# Tuning a nanobody against an ABM domain-containing protein

The target is an ABM domain-containing protein: MLTVLAEICIRPGRRNAVLRAIEELTPVVLAEEGCGSYQALIDHKAQTPWKQHSPHSIFMVEHWVSLRHLEQHQQASHMENHRAAIRDDVIDVKIFVLEPAVK

The starting nanobody, numbered sequentially along its chain: EVKLVESGGGLVQPGGSLRLSCAASGFTFRLFYMGWYRQTPGKQRDLVADISLGGSAYYGDSVKGRFTISRDNTKNTVYLQMNSLKPEDTAVYYCAAASNFYGVPNYWGQGTQVTVSS

Nothing here was measured, and every structure and outcome is a computed prediction.

## The arginine pair and the CDR3 loop

Could Asp50→Ala cost the binder some of its grip on the target? Yes, the predicted grip loosens. Asp50, in the binder's CDR2 loop, forms salt bridges with the target's Arg83 and Arg87. Alanine has no charge to offer them, which probably explains why the design cannot be placed reliably on the target. The starting design is kept.

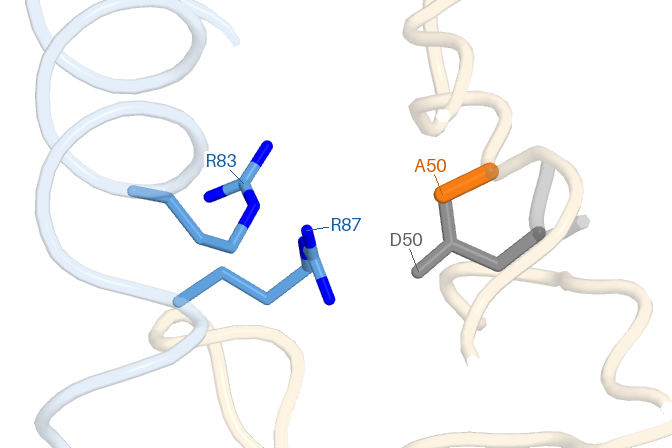
Asp50→Ala, with the old side chain in gray, the new one in orange and the target's Arg83 and Arg87 in blue. Each close-up shows one of several predicted models, with close polar atoms joined by dashes; some don't hold up in repeat predictions, and the text doesn't count them.

Does the Phe101→Thr/Gly103→Glu design bind more tightly than the starting one? No, it is predicted to bind less tightly. In CDR3, Phe101 rests against the target's Gln74, Met79 and Ile95, while Gly103 grazes Arg83. With both changed, no dependable binding position emerges. Either the missing ring or the added bulk and charge could be responsible, and neither mutation is retained.

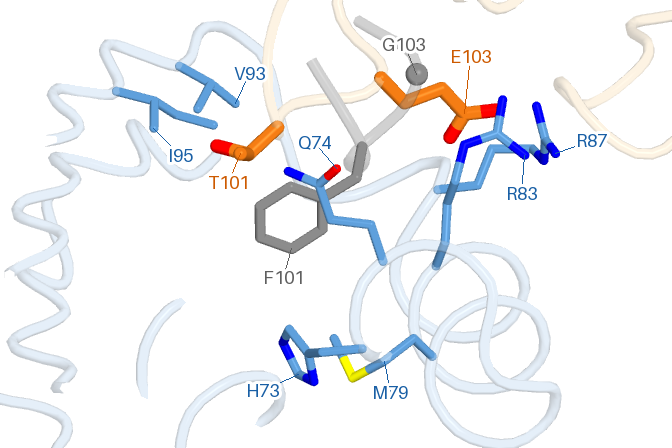
Phe101→Thr/Gly103→Glu, overlaid on the earlier pose, near the target's Gln74, Met79, Arg83 and Ile95.

Does Asp50→Trp raise, lower or preserve binding? It lowers predicted binding and leaves the binder's placement uncertain. Tryptophan can stack against arginine, but it cannot form aspartate's salt bridges with the target's Arg83 and Arg87. A small and a large neutral residue both fall short, suggesting that the charge matters. Asp50 stays.

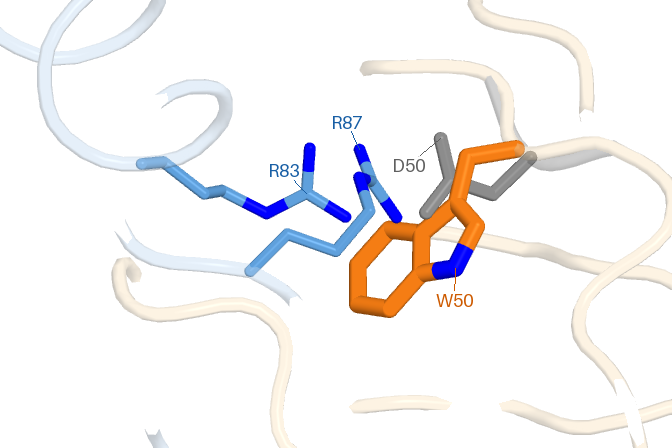
Asp50→Trp, overlaid on the earlier pose, beside the target's Arg83 and Arg87.

## CDR1 and the interface tyrosines

Does Leu31→Lys/Tyr33→Val sacrifice binding strength? No, predicted strength improves greatly. Both positions lie in CDR1. Residue 31 has no lasting contact before or after, while Val33 only brushes the target's Arg83, against which the tyrosine was packed.

The binder also shifts. Its framework Tyr37 gains a hydrogen bond to the target's Arg87, and the backbone hydrogen bond of its Tyr102 moves from Arg83 to Arg87. Its Phe101 trades the target's Ile95 for Arg83, and its Val104 leaves the target's Val90. A smaller residue 33 may allow this new fit, though this design alone cannot separate the mutations. It becomes the best design so far, and both are carried forward.

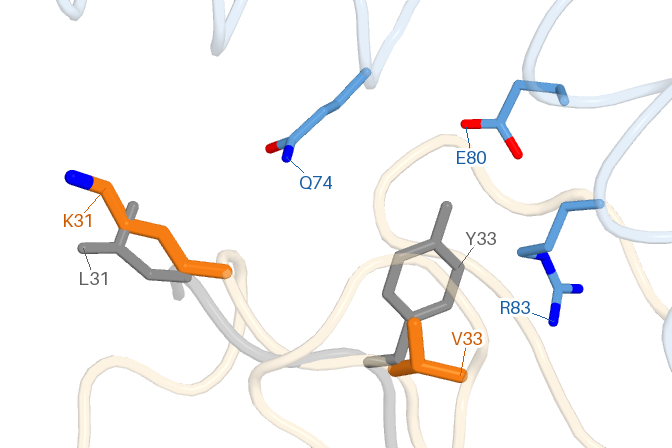
Leu31→Lys/Tyr33→Val with the target's Gln74, Glu80 and Arg83.

Could Tyr58→Gly/Tyr102→Asn loosen the binder's hold? Yes, the modelled hold is far weaker. Tyr58, in CDR2, lies against the target's Arg87, and Tyr102, in CDR3, sits in a hydrophobic patch formed by the target's Ile8, Ile86, Val93 and Ile95. Without the two rings, the binder has no clear placement. Lost packing is the likely cause, although each mutation's share is unknown. Both are dropped.

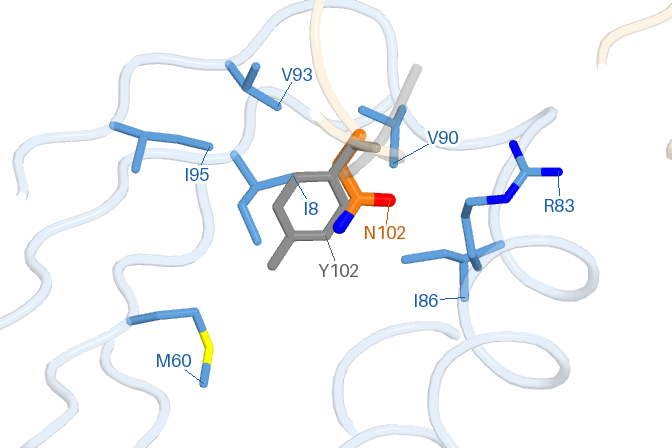
Tyr102→Asn, overlaid on the earlier pose, among the target's Ile8, Ile86, Val93 and Ile95.

Does the Tyr58→His design bind more tightly than the best design so far? No, less tightly in the prediction. Histidine still leans on the target's Arg87 and adds a hydrogen bond to Asp88. Its smaller ring may cover the arginine less well, and a new hydrogen bond can be worth little when it replaces bonds to water. Tyr58 stays.

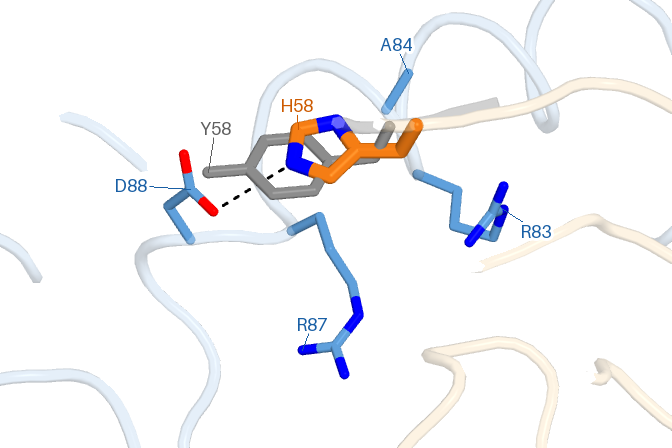
Tyr58→His beside the target's Arg87 and Asp88.

Does Tyr102→Phe strengthen binding, weaken it or leave it alone? Predicted binding stays about the same. Phenylalanine keeps the contacts with the target's Ile8, Ile86, Val93 and Ile95, adds Val90, and preserves the backbone hydrogen bond to Arg87. The ring therefore seems to do the work, with little help from the hydroxyl. With no clear gain, the binder keeps Tyr102.

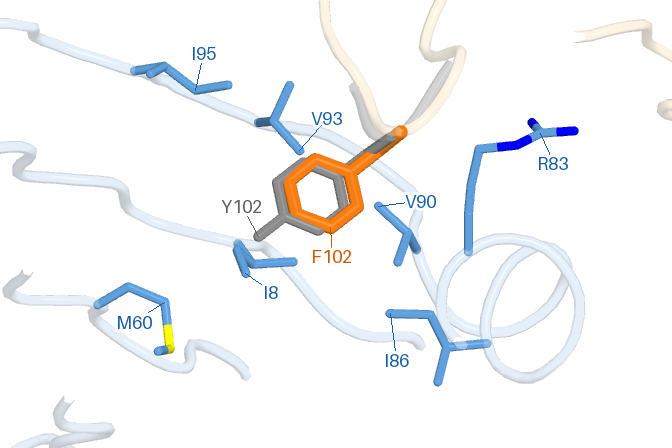
Tyr102→Phe among the target's Ile8, Ile86, Val90, Val93 and Ile95.

Does Val33→Tyr give up binding strength? Yes, a great deal of the predicted strength goes. Yet the restored tyrosine packs against the target's Arg83 and hydrogen-bonds to it, and the binder's Ser56 gains a hydrogen bond to the target's Glu80. These contacts do not explain the loss. Because Lys31 is unchanged, however, the comparison isolates position 33 and shows that valine matters to the earlier gain. Val33 stays.

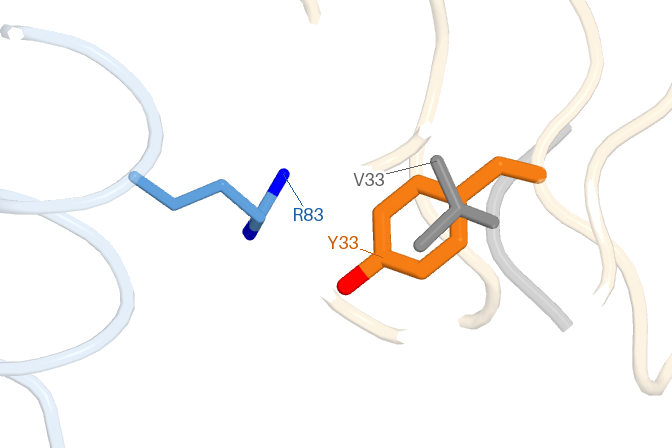
Val33→Tyr next to the target's Arg83.

## The salt bridges and the CDR3 contact surface

Could Asp50→Ala cost the binder grip now that it carries Lys31 and Val33? Yes, the computed grip loosens sharply. In the shifted arrangement, Asp50 still pairs with the target's Arg83 and Arg87, and alanine again leaves the complex poorly defined. The salt bridges appear to anchor both arrangements, and the aspartate is retained.

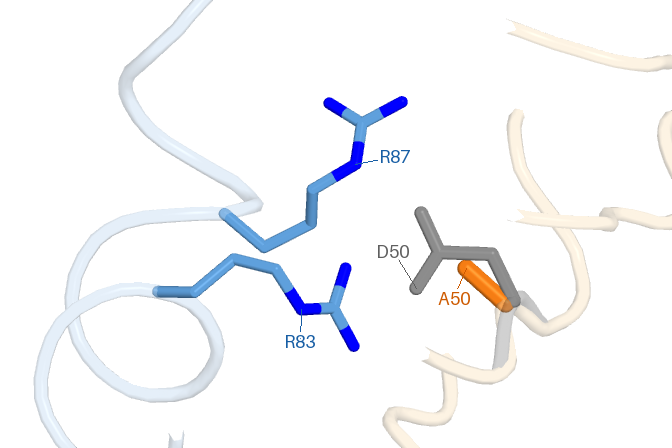
Asp50→Ala, overlaid on the earlier pose, facing the target's Arg83 and Arg87.

Does Asn100→Val make a tighter binder than the best design so far? No, it is predicted to be much weaker. Asn100, in CDR3, touches the target's Val93, so a hydrophobic replacement might seem suitable, yet no trustworthy placement results. That contact does not account for the drop. Perhaps valine, which branches close to the backbone, disturbs the loop's shape. Asn100 stays.

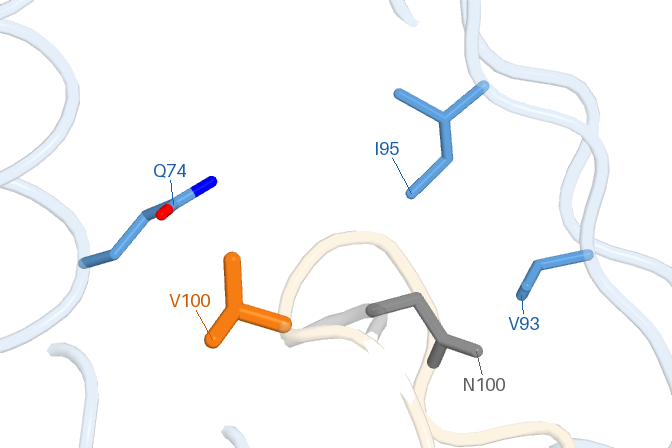
Asn100→Val, overlaid on the earlier pose, near the target's Gln74, Val93 and Ile95.

Does Phe101→Gln raise, lower or preserve binding? It lowers predicted binding by a wide margin. The phenylalanine ring fits against the target's Gln74, Met79 and Arg83. Flexible, polar glutamine probably cannot replace that broad nonpolar face, and the binder's position becomes uncertain. Phe101 is kept.

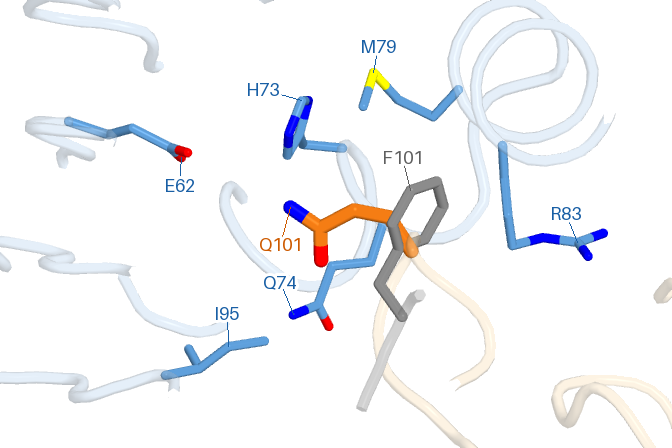
Phe101→Gln beside the target's Gln74, Met79 and Arg83.

## CDR2 and CDR3 along the helical face

Does Ser56→Lys sacrifice binding strength? No, modelled strength improves. Ser56, in CDR2, contacts the target's Glu80 and hydrogen-bonds through its backbone to Arg83. Lysine keeps both interactions, reaches the target's Ala84 and forms a hydrogen bond with Asn81. Its length probably helps, as may its positive charge near Glu80. Lys56 joins Lys31 and Val33 in the best design so far.

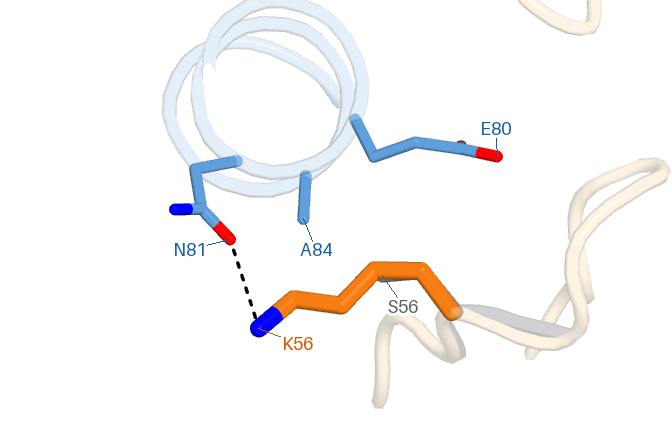
Ser56→Lys with the target's Glu80, Asn81 and Ala84.

Could Ser52→Glu/Pro105→Lys weaken the binder's grip? Yes, the predicted grip is far looser. Ser52, in CDR2, hydrogen-bonds to the target's Glu80 and touches Arg83. Glutamate forms a salt bridge with Arg83 but brings a negative charge close to Glu80. In CDR3, Pro105 only skims the target's Arg87, and lysine makes no consistent contact.

The binder moves, so that its Lys31 pairs with the target's Glu71 and its Phe101 meets the target's Leu70. Meanwhile, its Asp50 loses the salt bridge to Arg83 and its packing against Arg87, and its Tyr37 loses the hydrogen bond to Arg87. Charge repulsion and competition for Arg83 are plausible causes, but losing proline's rigidity could also contribute. Neither mutation is kept.

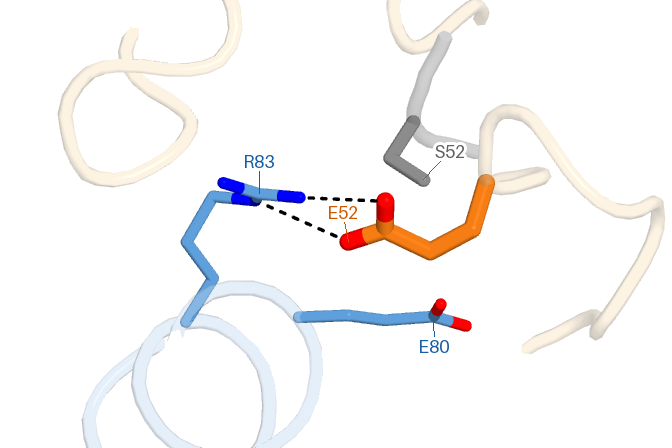
Ser52→Glu beside the target's Glu80 and Arg83.

Does the Tyr58→Arg/Gly103→Thr design bind more tightly than the best design so far? No, it is expected to bind far less tightly. Before the change, Tyr58 lies against the target's Arg87 and Asp88, and the backbone of Gly103 hydrogen-bonds to Arg87. Afterward, no reliable arrangement appears. The new arginine might repel Arg87, or threonine might strain the loop. The two effects cannot be separated, and both mutations are dropped.

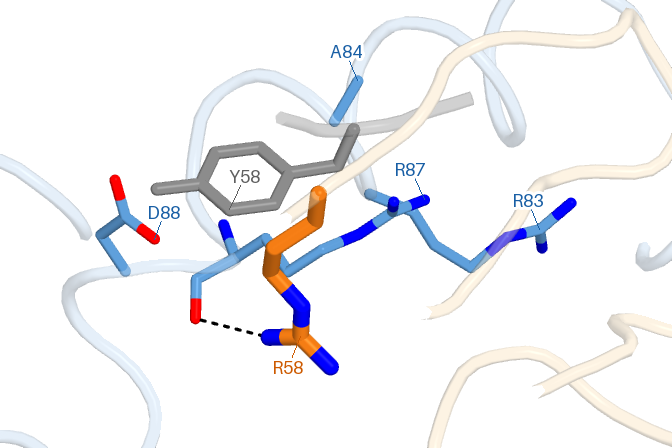
Tyr58→Arg near the target's Arg87 and Asp88.

Does Asn100→Thr/Phe101→Tyr increase, reduce or maintain binding? It greatly reduces computed binding. Asn100 contacts the target's Val93, and Phe101 the target's Gln74, Met79 and Arg83, but the mutated binder cannot be positioned with confidence. Threonine branches near the backbone, as valine does, and tyrosine adds a hydroxyl that may not fit. Either could be the cause, and neither is carried forward.

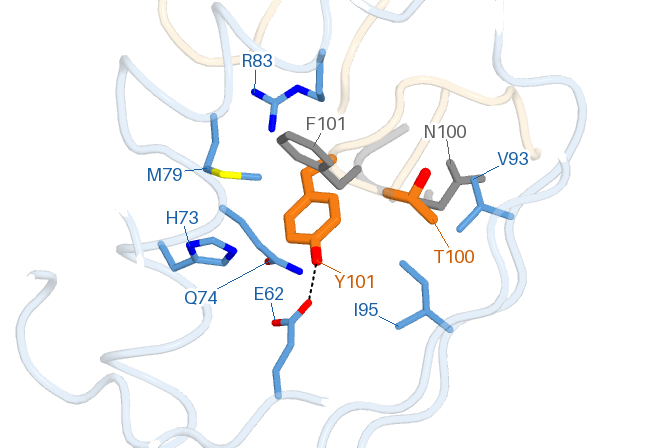
Asn100→Thr/Phe101→Tyr with the target's Gln74, Met79, Arg83 and Val93.

Does Tyr58→His sacrifice strength once Lys56 is present? Yes, predicted strength falls. Histidine stays against the target's Arg87 and hydrogen-bonds to Asp88 and the backbone of Ala84. Elsewhere, the binder's Ser52 loses its packing against the target's Arg83, and its Gly54 loses a backbone hydrogen bond to the target's Glu80. Once again, extra polar contacts seem not to make up for the larger ring, and Tyr58 stays.

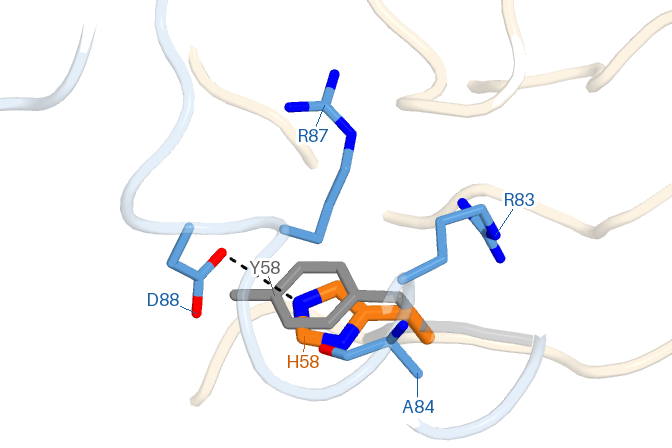
Tyr58→His beside the target's Ala84, Arg87 and Asp88.

## The whole interface

The best design overall carries Leu31→Lys/Tyr33→Val/Ser56→Lys. It is predicted to bind far better than the starting nanobody, and its interface is modelled with confidence.

Its sequence is: EVKLVESGGGLVQPGGSLRLSCAASGFTFRKFVMGWYRQTPGKQRDLVADISLGGKAYYGDSVKGRFTISRDNTKNTVYLQMNSLKPEDTAVYYCAAASNFYGVPNYWGQGTQVTVSS

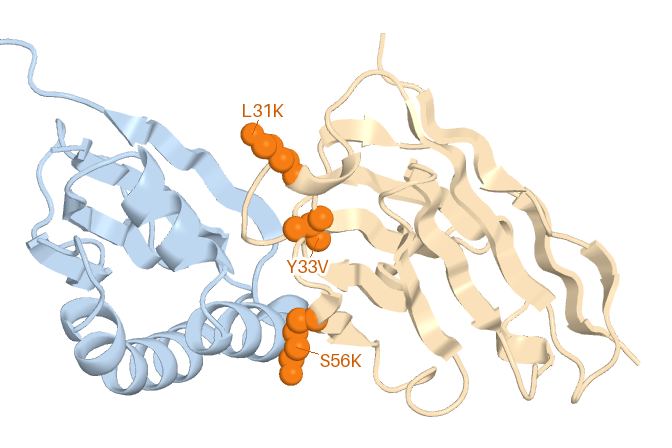
The final complex, with the target in pale blue, the binder in pale orange and the side chains that differ from the start as orange spheres.

The predictions favor a binder built around the target's Arg83 and Arg87. The binder's Asp50 supplies their negative partner, while its Tyr37, Leu47, Tyr58 and the backbone at 102 and 103 surround Arg87. Nearby, they favor valine over tyrosine at binder position 33, tyrosine over histidine at 58, and a long lysine at 56 that reaches the target's Glu80, Asn81 and Ala84.

In CDR3, they favor asparagine at 100, phenylalanine at 101, and either tyrosine or phenylalanine at 102 to cover the target's hydrophobic patch.

They argue against a neutral residue at binder position 50, valine at 100 and glutamine at 101. Glutamate at 52 and larger residues at 103 also look risky, though these appear only alongside other mutations. Added hydrogen bonds alone are a poor guide, since at positions 33 and 58 they accompany weaker predicted binding.